The surface this binder covers is largely hydrophobic, a stretch of helices and strands rich in leucine, isoleucine and phenylalanine, with charged residues along its rim. It belongs to an HU family DNA-binding protein from the Cyanobacteriota/Melainabacteria group. The binder is a 64-residue miniprotein with two helices joined by a loop.

Target: MNRAELISEIAELTGQPKTIVSETISTFLHTITGAISKGEKVTLVGFGTFERRNRQARTGRNPRTLAPLRIPSSRVPAFRAGQELKDIVNGSMRQKAFASQTKSSSKPAVKSAKKTSKASKGRKR

Starting binder: SRKTMIVTLKVMAFLLEEFIDFLKNELENNDDYDEEDRAEIRAEIKELKGIVKKLKRRIRELEQ

Structure prediction before any mutation:
């Protein structure tokens, strides 16, 4: 799906002209990236947070070098998915019935999709 | 409603794709990042691409 198709769908749902929707989306995106550049956070409930991660300068010790390494402050843009988005993308088996019962699965089990162990489906293909 | 959920997921995927483009532009045009920052930005891009792919899969499931 491309931007033009999304704009058309939003315009249809809201009854707004496509030009208004397009301008709103562009302004929204510009506002978010501008806030991140200033070190501010933008949180969209149900989605996640756009932020800039800051790390103060400090001295690290790298076991491989033994020498203290100066770690300068760092400010990189990032997005942190909120829980609802994580549930959606993981296809977490909303465990429907469970979701309504909730308790027994207080820990969704780090099954983690073990994504870490995944893929490599073909050990040696 | 299902249609509203589908459009919401499409908006989410679109926003993340735009943020990915923003991050790529930062890598290409901002010389203030050191190599550790660049690696972190690249890892962020990769993670976001994974989320977008999963969102698009979810959208297809809902559209069936």

Every structure and binding outcome here is computed, not measured. Each step changes the binder and is compared with the current lead, initially the starting design.

Problem: What does E18->V + E44->P do, with one change in each helix?

Solution: Predicted affinity is far lower, and no reliable pose emerges. E18 lay against target L29, while E44 paired with target R53, touched A78 and hydrogen-bonded to the F79 backbone. Proline cannot make those polar links and may kink the helix, though valine could share the blame.

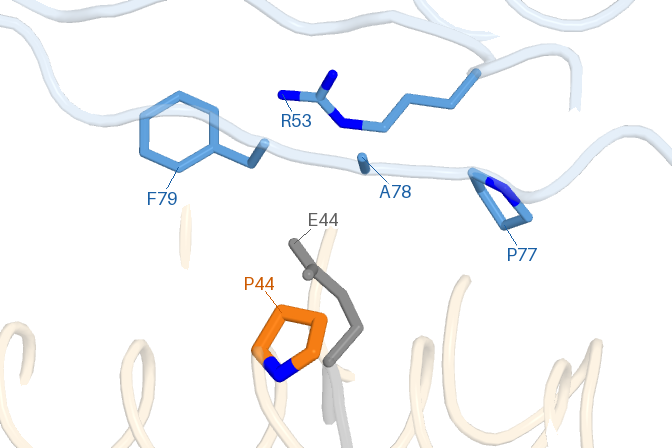
E44->P near target R53, P77, A78 and F79, with the old side chain gray, the new one orange and target residues blue. Dashes in these pictures mark polar contacts in a single prediction; the discussion ignores those that don't recur across predictions.

Problem: How does K10->L + Y33->D fare?

Solution: It is predicted to bind much worse, with no trustworthy placement. In the first helix, K10 touched target M1 and formed a salt bridge with E9; in the loop, Y33 rested on target V76. Losing either the charge or the ring could matter.

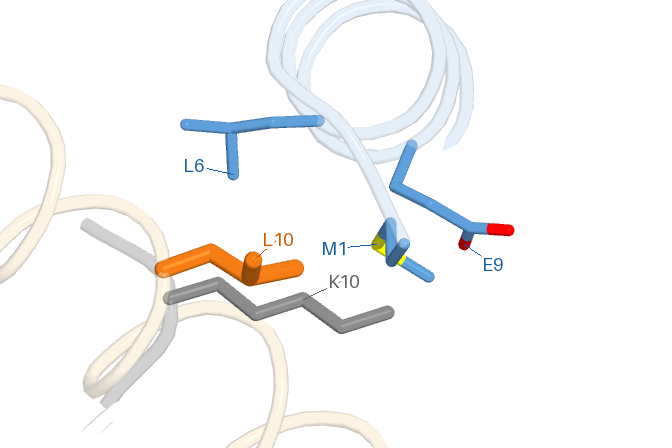
K10->L beside target M1, L6 and E9.

Problem: What about F19->Y + I41->A?

Solution: The pair badly underperforms in silico and leaves the pose uncertain. F19, on the first helix, nestled among target I36, F50, P77, A78 and F79, while I41, on the second, met target V76. A buried hydroxyl may be costly, as may alanine's shorter reach.

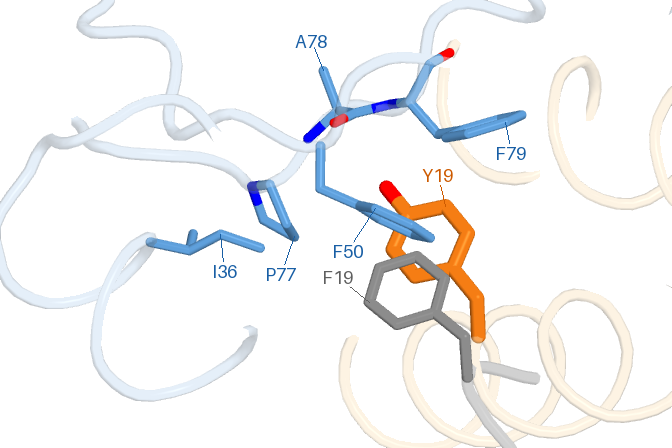
F19->Y among target I36, F50, P77, A78 and F79.

Problem: What follows from M12->L in the first helix?

Solution: Predicted affinity is lower. Both side chains touch target F47, so the contacts offer no explanation. Flexible methionine may fit that ring better than branched leucine.

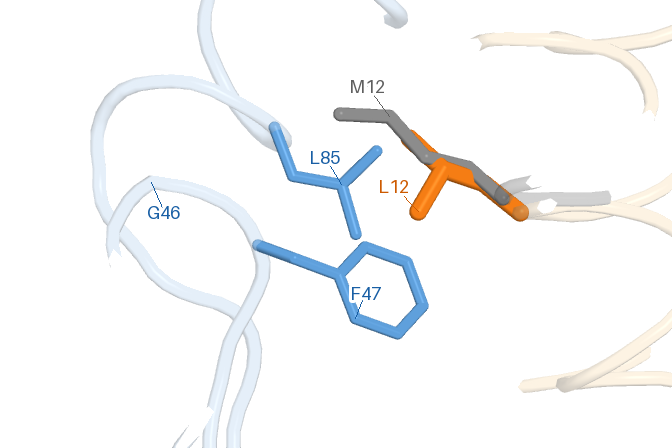
M12->L near target G46, F47 and L85.

Problem: How does L16->M + E40->I compare?

Solution: It is predicted to bind worse. M16 keeps leucine's contacts with target F47 and F79, but I40 only grazes target R55 and V76, whereas glutamate sat against V76. That looser fit may contribute, though neither change is isolated.

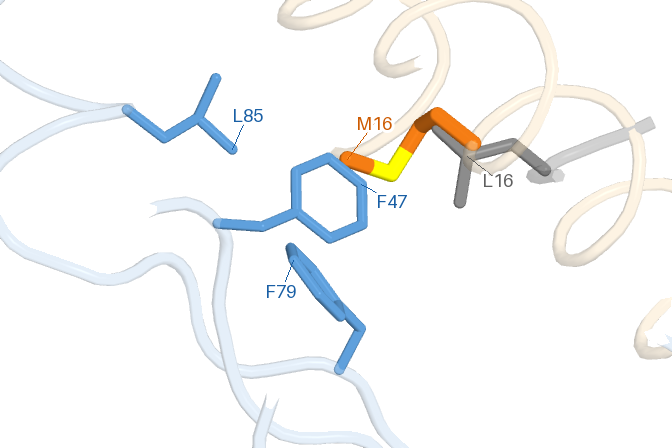
L16->M near target F47, F79 and L85.

Problem: What happens with L48->V in the second helix?

Solution: The change is predicted to be advantageous and gives a new lead. Valine merely brushes target F79, which leucine leaned on. Elsewhere, L16 reaches target F50, Y33 hydrogen-bonds to target R52 and I41 meets target P77, although K10 loses its packing against target E9. The smaller side chain may let the helices settle differently.

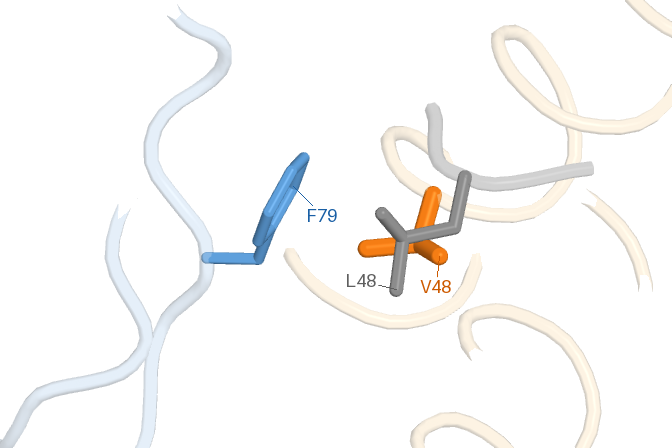
L48->V beside target F79.

Problem: What is the effect of L16->F in the first helix?

Solution: Predicted affinity is much lower, and the model finds no dependable pose. Leucine fitted among target F47, F50 and F79. Another rigid ring probably overcrowds this aromatic cluster.

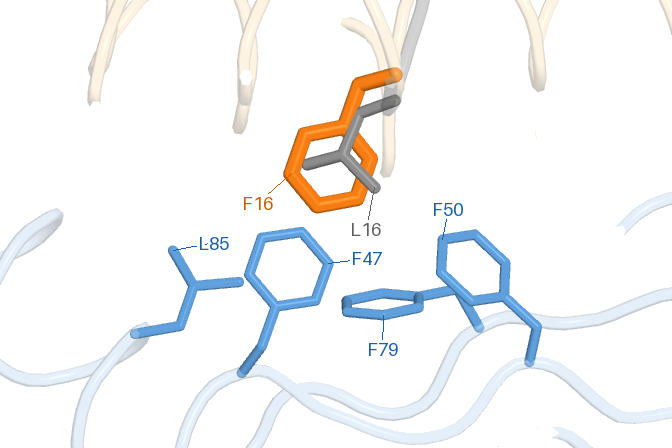
L16->F among target F47, F50, F79 and L85.

Problem: And L23->F, farther along that helix?

Solution: It is predicted to be severely damaging. The ring keeps leucine's contact with target P77 and adds A78, but binder F19 loses target P77, A78 and F79. Although K10 and V48 recover some packing, the extra bulk seems to displace an important neighbor.

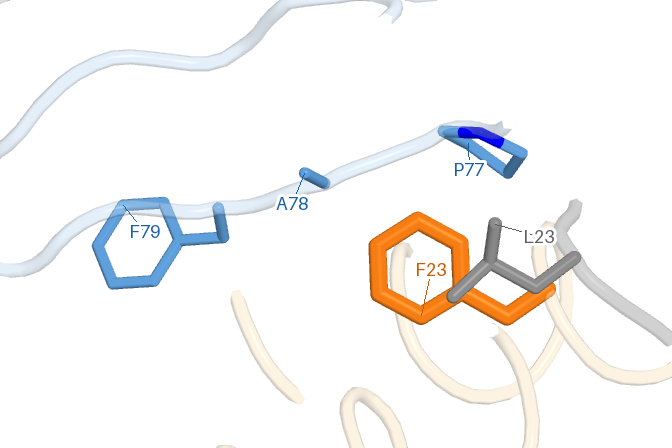
L23->F near target P77, A78 and F79.

Problem: What does the loop change Y33->D do alone?

Solution: It underperforms the current lead in silico. Tyrosine hydrogen-bonded to target R52 and rested on V76; aspartate makes no lasting contact. Binder I41 also loses target V76 and P77, while E26 gains P77. The long aromatic side chain may help seat this end of the binder.

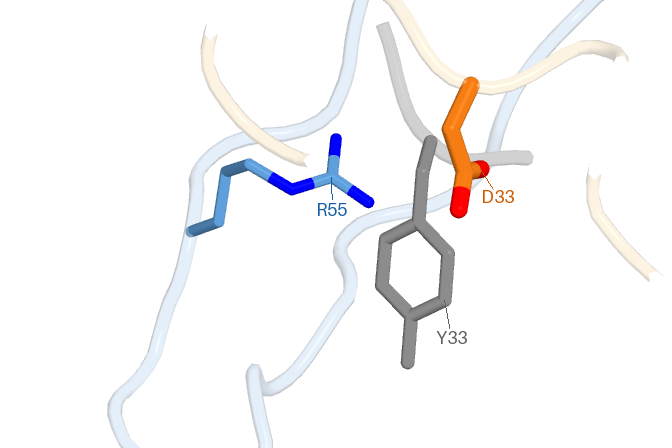
Y33->D near target R55, with the old binder overlaid on the new pose.

Problem: How does E36->R + L55->F in the second helix turn out?

Solution: Predicted binding is far worse. E36 formed salt bridges with target R55 and R58 and touched I71, whereas arginine puts a positive charge beside R55. Binder F55 retains leucine's partners, target L85 and V89. Repulsion is plausible, but the larger ring could also hurt.

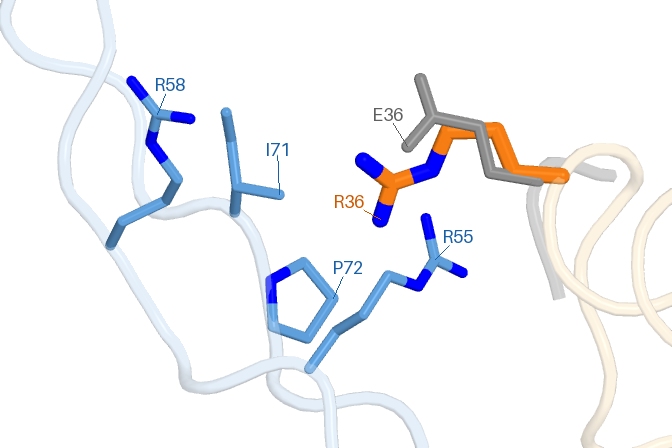
E36->R near target R55, R58, I71 and P72.

Problem: Where does F22->L in the first helix leave things?

Solution: It is predicted to be tolerated, scoring about level with the current lead, which stays. Leucine keeps target T33 and P77 but misses I36. Among other shifts, binder Y33 trades target V76 for a hydrogen bond to the R75 backbone. A ring appears optional at position 22.

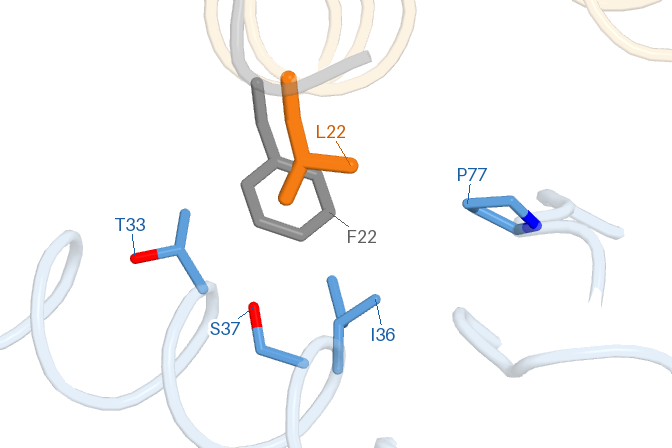
F22->L near target T33, I36, S37 and P77.

Problem: What comes of I51->L + L62->F in the second helix?

Solution: The pair outperforms in silico and becomes the current lead. L51 keeps isoleucine's contact with target F79 and adds V89. Binder R58 now touches V89 and hydrogen-bonds to the target I88 backbone, while L16 loses target F50. Neither residue at position 62 steadily contacts the target, so leucine's different branching is the likelier cause, though untested alone.

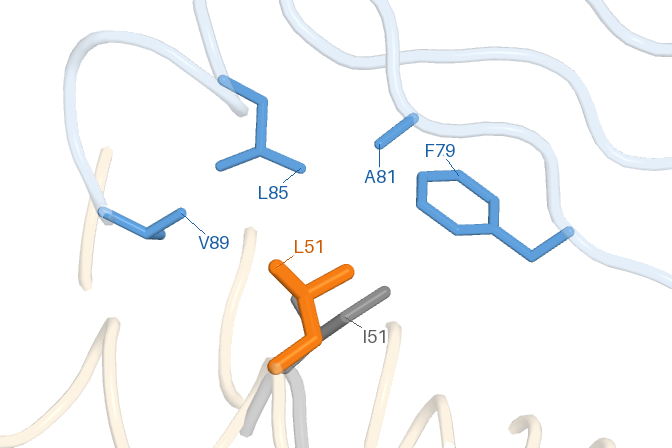
I51->L among target F79, A81, L85 and V89.

Problem: What does L15->T bring to the first helix?

Solution: Predicted affinity is higher, and the change is carried forward. Threonine keeps target F28, F47 and F50 but gives up I32, while binder L16 regains target F50. A polar residue is surprising here; its compactness may leave room for its neighbor.

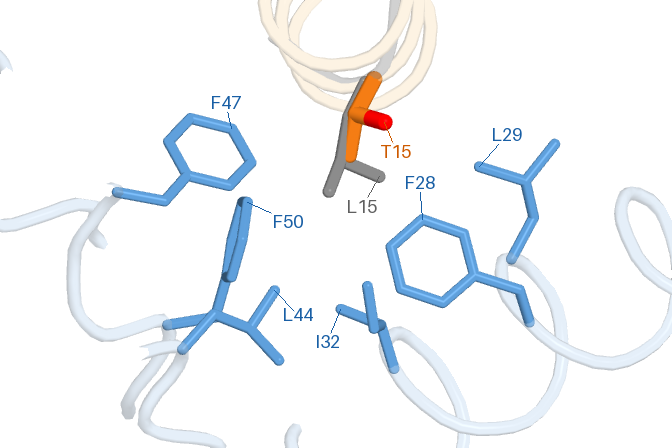
L15->T among target F28, L29, I32, L44, F47 and F50.

Problem: How does R58->Q in the second helix perform?

Solution: Predicted affinity is essentially unchanged, so R58 remains. Glutamine still lies against target I88 and V89 but lacks the hydrogen bond to the I88 backbone. That bond and the charge both seem dispensable.

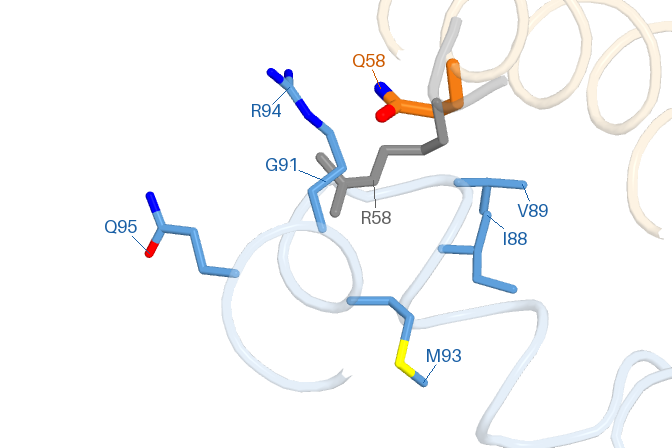
R58->Q near target I88, V89, G91, M93, R94 and Q95.

Problem: What about E36->G in the same helix?

Solution: It is predicted to bind about equally well and is not adopted. Glycine gives up the salt bridge and packing with target R55. Water competes for exposed charges, which may explain why this pairing adds little.

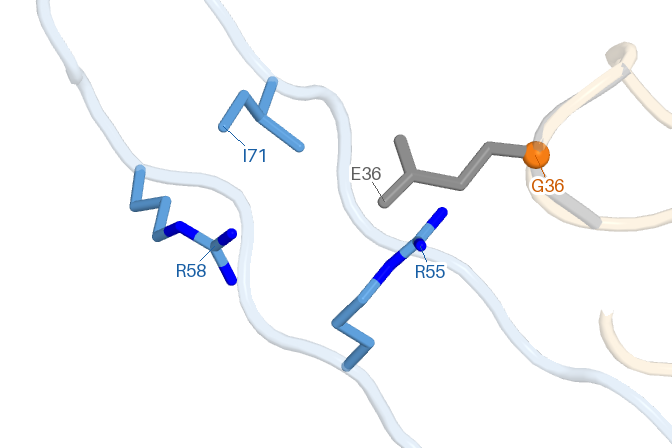
E36->G near target R55, R58 and I71.

Problem: What results from F22->Y in the first helix?

Solution: It matches the current lead in silico without replacing it. Tyrosine keeps target T33 and P77, adds I36 and hydrogen-bonds to S37, while binder E36 loses its salt bridge to target R55. The hydroxyl finds a partner, with no evident net gain.

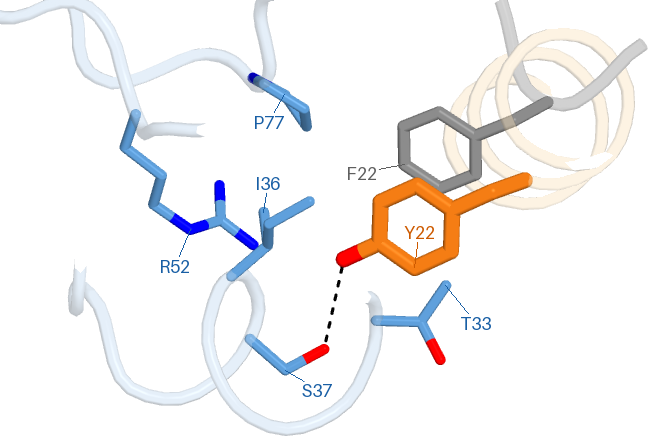
F22->Y near target T33, I36, S37, R52 and P77.

The best design carries L15->T + L48->V + I51->L + L62->F. It has a confidently modelled interface and is predicted to bind far better than the start.

Final binder: SRKTMIVTLKVMAFTLEEFIDFLKNELENNDDYDEEDRAEIRAEIKEVKGLVKKLKRRIREFEQ

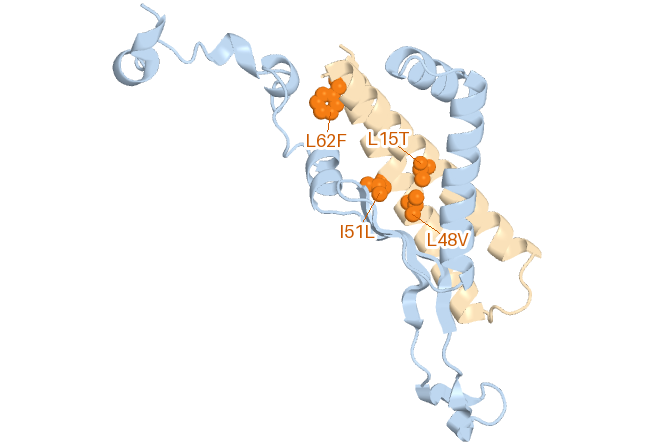
The final complex, with the target pale blue, the binder pale orange and side chains differing from the start as orange spheres.

For this target, the predictions favor closely fitted, mostly nonpolar side chains around its phenylalanines F47, F50 and F79. On the binder, that means flexible M12, compact T15, medium-sized L16 and aromatic F19, with a smaller valine at 48. Binder L51 and L55 cover the patch around target V89, and Y33 links target R52 and V76.

At the rim, the modelled interface pairs binder K10 with target E9 and binder E44 with target R53, though neither was changed alone. Binder position 22 accepts leucine or tyrosine, 36 accepts glycine and 58 accepts glutamine. The predictions argue against phenylalanine at 16 or 23, leucine at 12 and aspartate at 33. On the weaker evidence of paired changes, they also discourage proline at 44, tyrosine at 19 and a positive charge facing target R55.